# Redesigning an antibody Fv against GloC

The target is hydroxyacylglutathione hydrolase GloC from Candidatus Acetothermia bacterium, possibly a single domain of it: MVFQVLETPGHTPGSVTFKSGGMLFTGDTLFAGSCGRTDFPGGDWRAMLASLKRLYELPGEFKVYPGHEWTTTLGDERRTNCFMRQALDEA

The starting Fv: VH: EVQLQQSGTVLARPGTSVKMSCKASGYTFTKHLIHWVKQRPGQGLEWIGSIIPKYDDTNYKQKFKGKAKLTAVTSASTAYMEVNSLTNEDSAVYYCTRRGQGKGFAYWGQGTLVTVSA VL: DIQMTQTTSSLSASLGDRVTIGCRASQDVSKFVNWYQQKPDGAVRLLIYYANKLDSGVPSRFSGSGSGTHFSLTISNLEQEDIGTYFCHQMYRYPTTFGSGTKLEIK

Co-folded model of the target and the binder:
């Protein structure tokens, strides 16, 4: 199994998402219906939004495995995740 | 100045459809979502749905799926909403609105009044 | 769906008064609550976002507070121009939802 590493900072400057086949391991970046906190030291809300936009723009469908809580799909999150859709409001 | 200019008042018969417009200016249209909000006479605000014009990507409150259709013409910087199978329950003012960056709905159209009567 | 409840549907106050309008969410929405003013002519204005941040150009006599499920908007030193209806609004989950509104009149 081969993993691509996508930089998805926001929760921490070093936060990443692993991509393999039809799977995304999103750590503390994207959760079902939510996203990671950015109010701890090293957190950055603008970076989180840029990271969520990067995930939105990935071509195709993915099963999403967050660092904790429920699994979801990228298609569901594109359509229903308030923060992911907010990320498409560019600067 | 960000502005959202909506189309004029509509008087419609039950069972027909109405298509209203929201012309955006003062920003790059493809860089922001357009949301639509309904307000029946004397009542509160109800979110209908939104469109991401760059991707033609829509989402709707469940009760409006199949009832409202959101589209956008990026070359005209204009979003549209069509409401079908009109009944008295569709008589309302319909607003288009856009988020401010990192904010709530900072920019509102003036509203389109739709009156449905026999 | 997350229900936003404003139990006070109307209130009347005098110029110079301080009023507080409450809003309760049916589940935790963190600080993702906005407040709007709708003028009698229908024009809608964002006042407060992220529970307590003042939108650009909004007078400092407006303030917001709260987190989780309980939120409030406070208007100090009421002015004639504050006549209108005030709505709270959660943007934490879709469908994004508004409170039913609190109509403010100046006597």
């Amino acid at each position: 199994m081969v993993f691509q590493v996508l930089e998805t900072p926001g929760h921490t400057p070093g936060s990443v998402t692993f991509k393999s086949g039809g799977m995304l391991f999103t750590g503390d970046t994207l959760f079902a219906g939510s996203c990671g906190r950015t109010d701890f030291p090293g957190g950055d809300w603008r970076a989180m939004l840029a990271s969520l936009k990067r995930l939105y723009e990935l071509p195709g469908e993915f099963k999403v495995y967050p660092g904790h809580e429920w699994t979801t799909t990228l298609g569901d999150e594109r359509r229903t995740n308030c923060f992911m859709r907010q990320a498409l409001d560019e600067a | 100045e960000v502005q959202l200019q909506q189309s004029g008042t509509v008087l419609a018969r039950p069972g027909t459809s109405v298509k209203m417009s929201c012309k955006a200016s003062g920003y790059t249209f493809t860089k922001h979502l357009i949301h639509w909000v309904k307000q029946r006479p004397g009542q509160g605000l109800e979110w209908i749905g939104s469109i991401i014009p760059k991707y033609d990507d829509t989402n709707y409150k469940q009760k409006f799926k199949g009832k409202a259709k959101l589209t956008a013409v990026t070359s005209a910087s204009t979003a549209y909403m069509e409401v079908n199978s009109l009944t008295n329950e569709d008589s309302a003012v319909y607003y288009c609105t856009r988020r401010g960056q990192g904010k709530g709905f900072a920019y509102w159209g003036q509203g389109t009044l739709v009156t449905v009567s026999a | 769906d997350i229900q936003m409840t404003q139990t006070t549907s109307s209130l009347s106050a005098s110029l110079g008064d301080r009023v507080t309008i409450g809003c309760r969410a049916s589940q935790d929405v963190s600080k993702f609550v906005n407040w709007y003013q709708q003028k009698p002519d229908g024009a809608v204005r964002l006042l407060i976002y992220y529970a307590n941040k003042l939108d650009s150009g909004v007078p400092s006599r407006f303030s917001g507070s709260g987190s989780g499920t309980h939120f409030s908007l406070t208007i100090s030193n009421l002015e004639q121009e504050d006549i209108g209806t005030y709505f709270c609004h959660q943007m934490y989950r879709y469908p994004t939802t508004f409170g039913s509104g609190t109509k403010l009149e100046i006597k």

The Fv sits mainly on the target's C-terminal end, including helical residues F83, R85, Q86 and L88 and the D89–A91 tail, with Y56 and E57 alongside. Numbering is sequential along each chain. Binder residues carry a VH or VL label, and unlabelled residues belong to the target.

However plausible they look, all structures and binding effects here are computed, not measured.

## Design 1: VH S50D, Q101L and G102Q

Initially, VH S50 hydrogen-bonds to R85, VH Q101 rests on A91, and VH G102 grazes Q86. In this variant, the predicted hold on the target is stronger, making it the current lead.

VH D50 forms a salt bridge with R85, VH L101 stays on A91, and VH Q102 reaches W45 and L49. Charge pairing and added contact probably outweigh a lost hydrogen bond between VH N59 and R85.

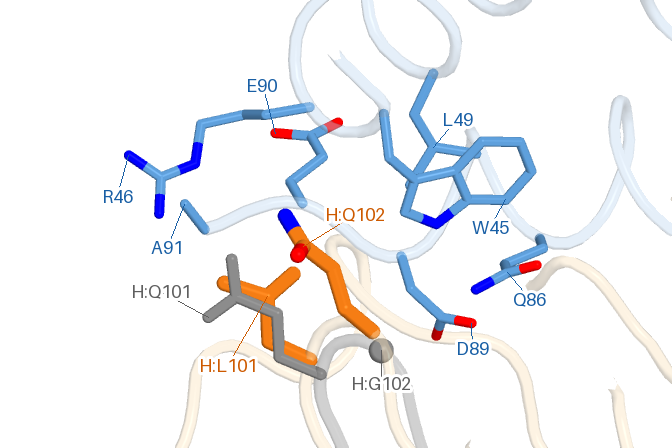
VH Q101L and G102Q near W45, L49 and A91, with old side chains gray, new ones orange and target residues blue. Throughout, dashed lines are the polar contacts of just the one model drawn; the discussion ignores those that don't recur across predictions.

## Design 2: VH I52N and T58R, VL Y92K

VH I52 nestles against Y56, R85 and L88, VH T58 skims R85, and VL Y92 lies on F83. Predicted binding is down against the current lead.

VH N52 has little contact with those three partners, while VH R58 stays peripheral and VL K92 still meets F83. Losing isoleucine's nonpolar packing is a likely cost.

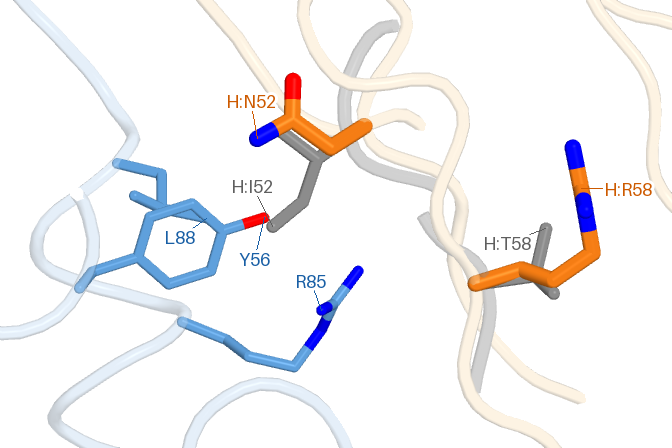
VH I52N and T58R beside Y56, R85 and L88.

## Design 3: VH L101Q, VL F32M and R93Y

VH L101 touches A91, VL F32 contacts W45 and F83, and VL R93 hydrogen-bonds to the G33 backbone. With these substitutions in place, the Fv is expected to bind worse.

VH Q101 keeps A91, but VL M32 only brushes F83 and VL Y93 finds no stable partner. That suggests the cost lies in VL.

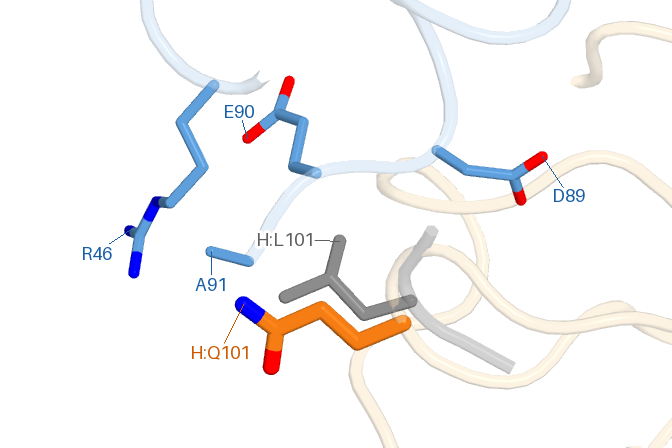
VH L101Q with R46 and the D89–A91 tail.

## Design 4: VH L33F and D50I

VH L33 sits against R85 and L88 and makes a backbone hydrogen bond to D89, while VH D50 pairs with R85. As a result of the substitutions, much predicted affinity is lost.

The variant cannot be placed reliably, so its contacts are unknown. Isoleucine cannot form the salt bridge, and phenylalanine may crowd the helix.

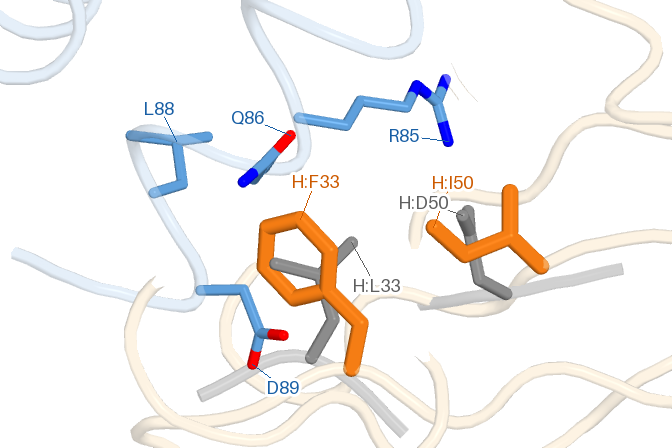
VH L33F and D50I with R85, Q86, L88 and D89.

## Design 5: VH I52V, VL Y92M

VH I52 spans Y56, R85 and L88, and VL Y92 meets F83. According to the model, this pair likely diminishes binding.

VH V52 retains only L88, whereas VL M92 keeps F83. Valine is just one carbon smaller than isoleucine, so reach may matter here as well as hydrophobicity.

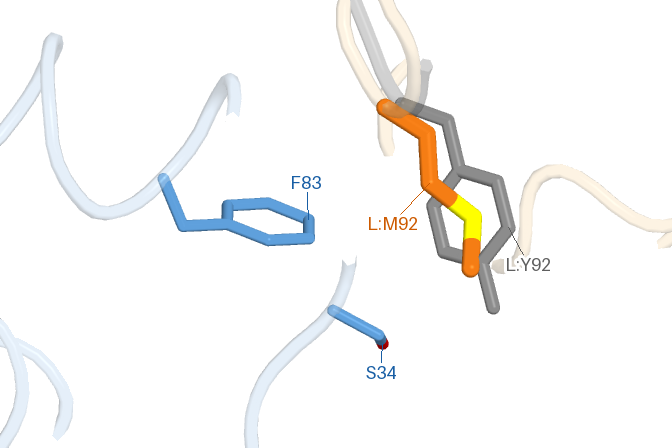
VL Y92M beside S34 and F83.

## Design 6: VH D57L and R99F

VH D57 hydrogen-bonds to Y56 and forms a salt bridge with R85, while VH R99 hydrogen-bonds to Q86. Relative to the current lead, computed affinity decreases sharply.

VH L57 keeps only a backbone hydrogen bond to R85, and VH F99 leans on Q86 and D89 without hydrogen bonding. Taking a charged partner from R85 probably hurts.

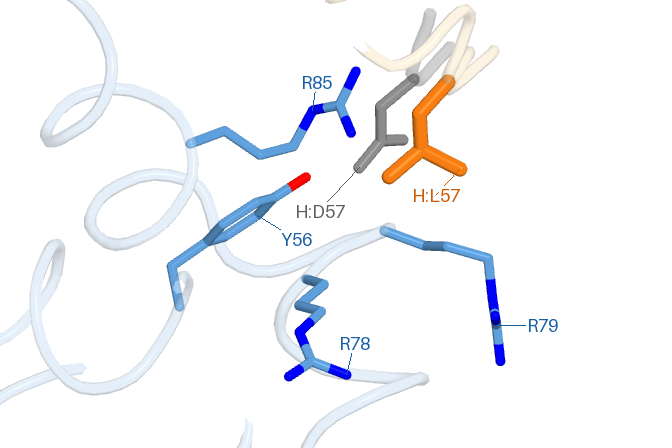
VH D57L among Y56, R78, R79 and R85.

## Design 7: VH I52E and R99K

VH I52 covers Y56, R85 and L88, and VH R99 engages Q86. In this variant, the modelled hold on the target is far weaker.

No dependable structure emerges. Lysine preserves the positive charge, so the likelier problem is glutamate's charge on a largely nonpolar patch.

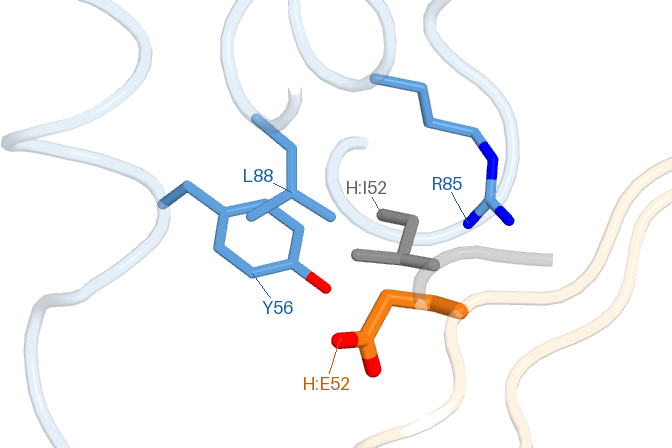
VH I52E with Y56, R85 and L88.

## Design 8: VH R99G and G100V

VH R99 lies against Q86 and hydrogen-bonds to it, while VH G100 has no lasting contact. Predicted binding is up, and this becomes the current lead.

VH G99 only grazes D89, but VH V100 settles on A91. VH K31 gains a salt bridge with E90, and VH H32 trades contact with D89 for packing against E90. Moving the flexible glycine may let the loop fit the target's tail better.

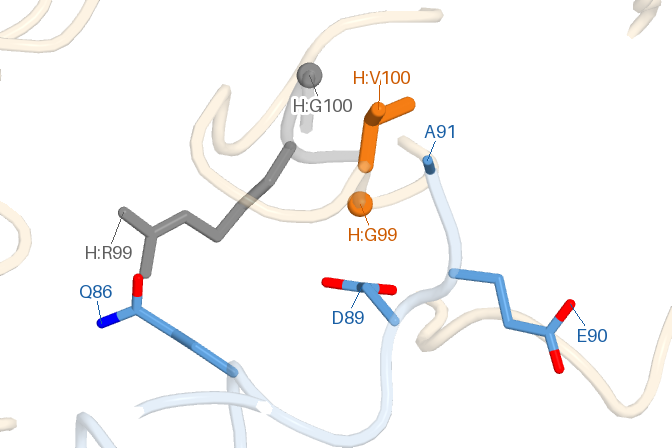
VH R99G and G100V near Q86 and the D89–A91 tail.

## Design 9: VH L33D and G99E

VH L33 now contacts R85, L88 and D89, and VH G99 lightly touches D89. With both acids in place, the Fv is expected to bind far worse.

Its position on the target is uncertain. Repulsion from D89 and E90 is a reasonable explanation, along with the loss of leucine's packing.

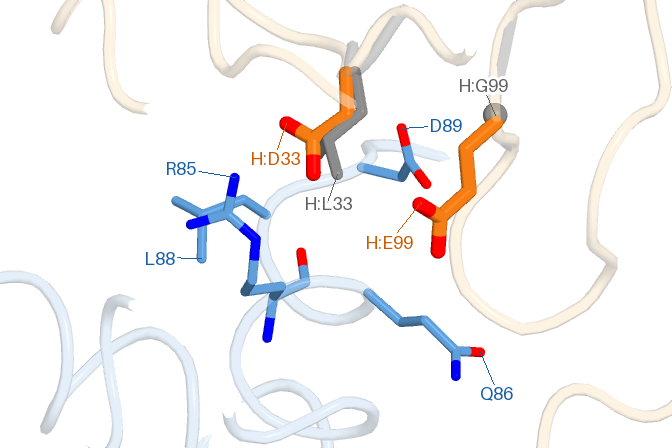
VH L33D and G99E, overlaid on the earlier design's pose, near R85, L88 and D89.

## Design 10: VH K31Y and L33R

VH K31 holds E90 through a salt bridge and a backbone hydrogen bond, while VH L33 lies against R85, L88 and D89. The substitutions cost a great deal of predicted affinity.

The model finds no convincing arrangement. Tyrosine cannot supply lysine's charge, and the bulky arginine may be repelled by R85.

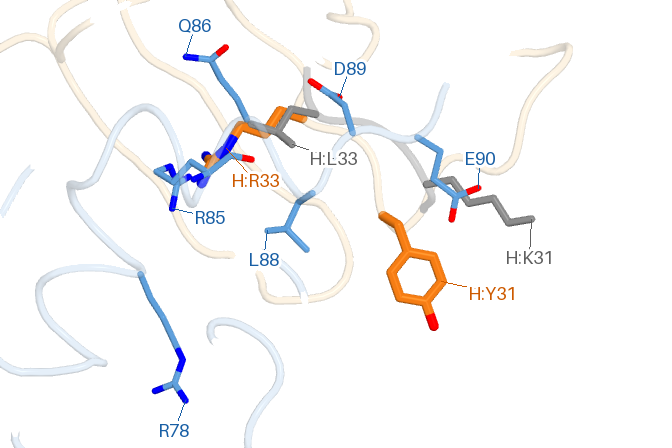
VH K31Y and L33R, overlaid on the earlier design's pose, near R85, L88, D89 and E90.

## Design 11: VH I52D, Y55F and L101V

VH I52 rests on Y56, R85 and L88, VH Y55 hydrogen-bonds to E57, and VH L101 now contacts L49, A87, D89 and E90. The model suggests that this combination greatly diminishes binding.

VH D52 hardly reaches its neighbours, and VH F55 touches Y56 but lacks the hydroxyl for E57. VH V101 stays well engaged, so the other two substitutions are the likelier causes.

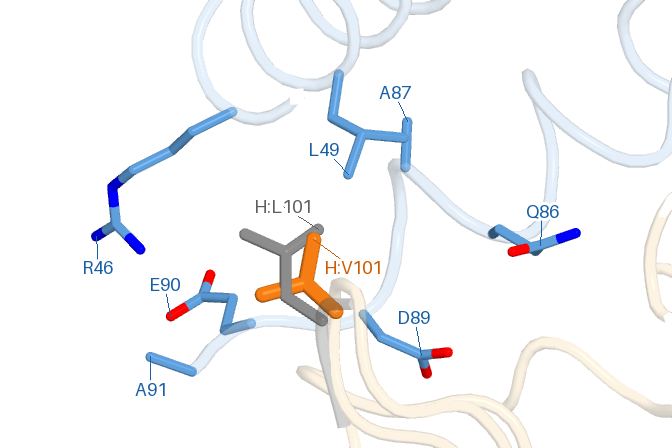
VH L101V among L49, A87 and the D89–A91 tail.

## Design 12: VH I52M and D57K, VL Y94W

VH I52 and VH D57 both engage Y56 and R85, while VL Y94 touches T80, N81, C82 and R85. Compared with the current lead, predicted affinity decreases.

VH M52 keeps only L88, VL W94 keeps only T80, and VH K57 scarcely meets Y56 or R85. Reversing a charge beside R85 probably contributes, despite a new salt bridge from VH K54 to E57.

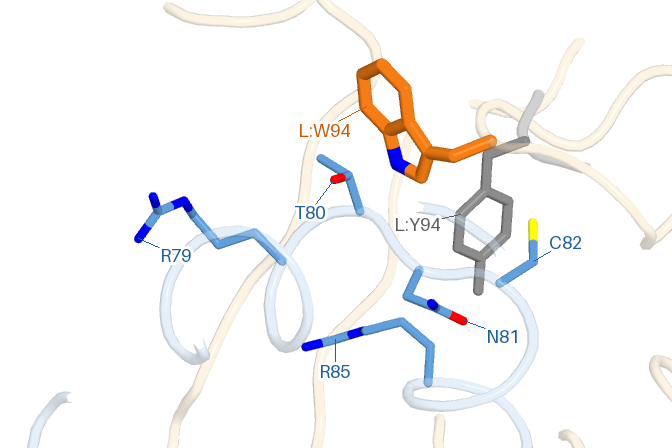
VL Y94W near T80, N81, C82 and R85.

## Design 13: VH L33R and I52L

VH L33 and VH I52 both press against R85 and L88. In this variant, the predicted hold is much weaker.

There is no trustworthy structure to inspect. Both designs containing VH L33R fare similarly, which casts suspicion on the arginine, though neither tests it alone.

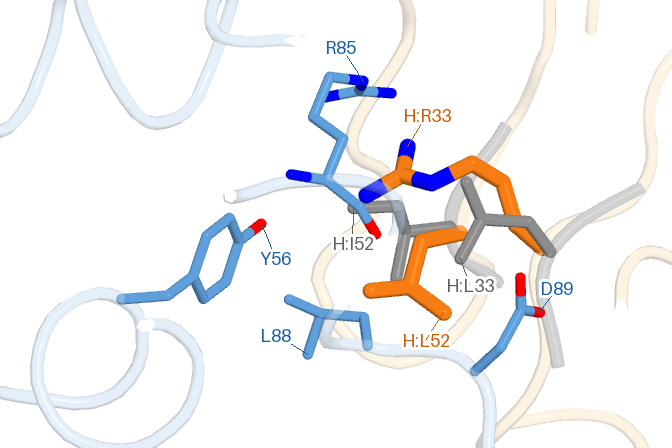
VH L33R and I52L, overlaid on the earlier design's pose, with Y56, R85, L88 and D89.

## Design 14: VH I52F, Y55D and L101V

VH I52 contacts Y56, R85 and L88, VH Y55 engages Y56 and E57, and VH L101 touches L49, A87 and the tail. Computed binding is down against the current lead.

VH F52 retains only L88, and VH V101 trades A87 for A91. VH D55 hydrogen-bonds to Y56, while VH D57 stops doing so. Poorer packing around Y56 and the lost E57 bond may explain the drop.

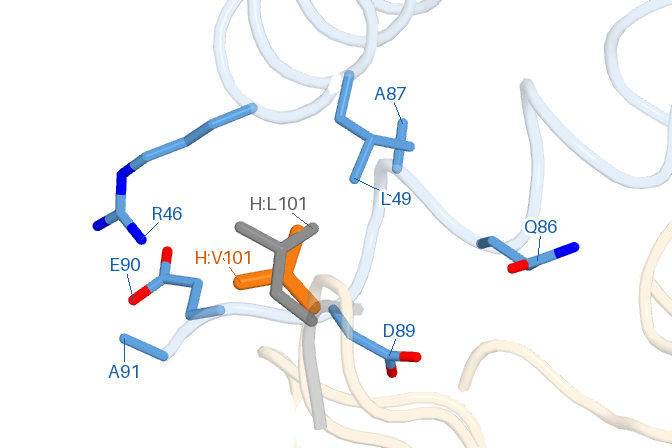
VH L101V with L49, A87, E90 and A91.

## Design 15: VL Y92F and Y94N

VL Y92 rests on F83, and VL Y94 spans T80, N81, C82 and R85. With these substitutions in place, the Fv is expected to bind better, and it becomes the current lead.

VL F92 keeps F83, VL N94 touches only T80, and VH Y55 regains L88. These contacts do not clearly explain the gain.

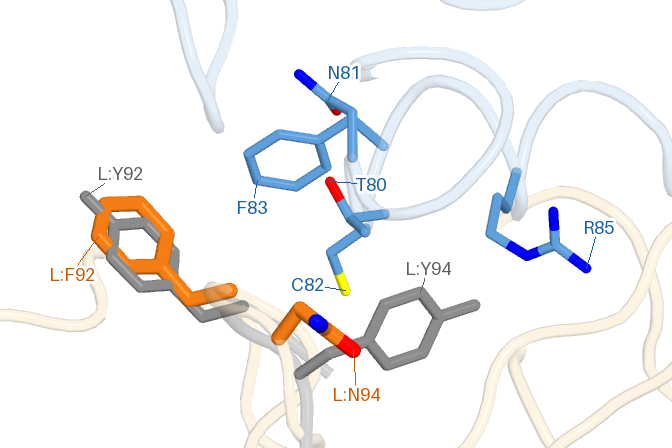
VL Y92F and Y94N beside T80, N81, C82, F83 and R85.

## The resulting Fv

Design 15 is the best overall, with a confidently modelled interface and far better predicted binding than the start. It carries VH S50D, R99G, G100V, Q101L and G102Q, plus VL Y92F and Y94N.

Its sequence: VH: EVQLQQSGTVLARPGTSVKMSCKASGYTFTKHLIHWVKQRPGQGLEWIGDIIPKYDDTNYKQKFKGKAKLTAVTSASTAYMEVNSLTNEDSAVYYCTRGVLQKGFAYWGQGTLVTVSA VL: DIQMTQTTSSLSASLGDRVTIGCRASQDVSKFVNWYQQKPDGAVRLLIYYANKLDSGVPSRFSGSGSGTHFSLTISNLEQEDIGTYFCHQMFRNPTTFGSGTKLEIK

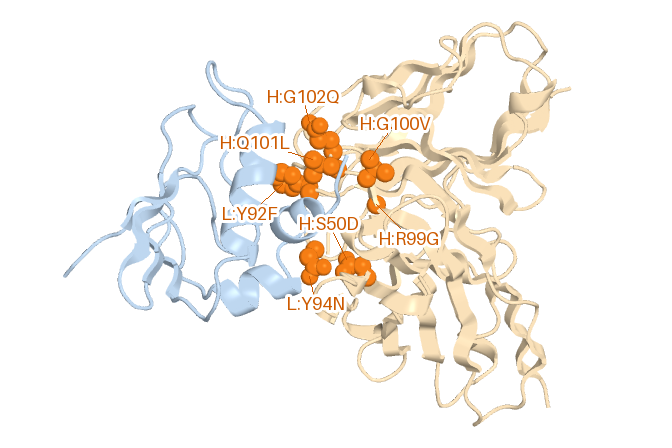
The final complex, with the target pale blue, the binder pale orange and side chains that differ from the start as orange spheres.

## What this target wants

Every design changes several residues, so preferences at single positions are inferences. The predictions favor surrounding R85 with acids at VH 50 and VH 57, and covering the neighbouring nonpolar surface with VH L33 and VH I52. VH Y55 adds a ring against Y56 and a hydrogen bond to E57.

Along the tail, they favor VH K31 opposite E90, and glycine at VH 99 followed by nonpolar VH V100 and VH L101. Polar VH Q102 extends the interface to W45 and R46. Aromatic rings at VL 32 and VL 92 suit F83, while VL 94 can be small and polar.

The predictions argue against removing the acids beside R85, putting charge or extra bulk at VH 33, and replacing VH I52, even with a similar hydrophobic residue.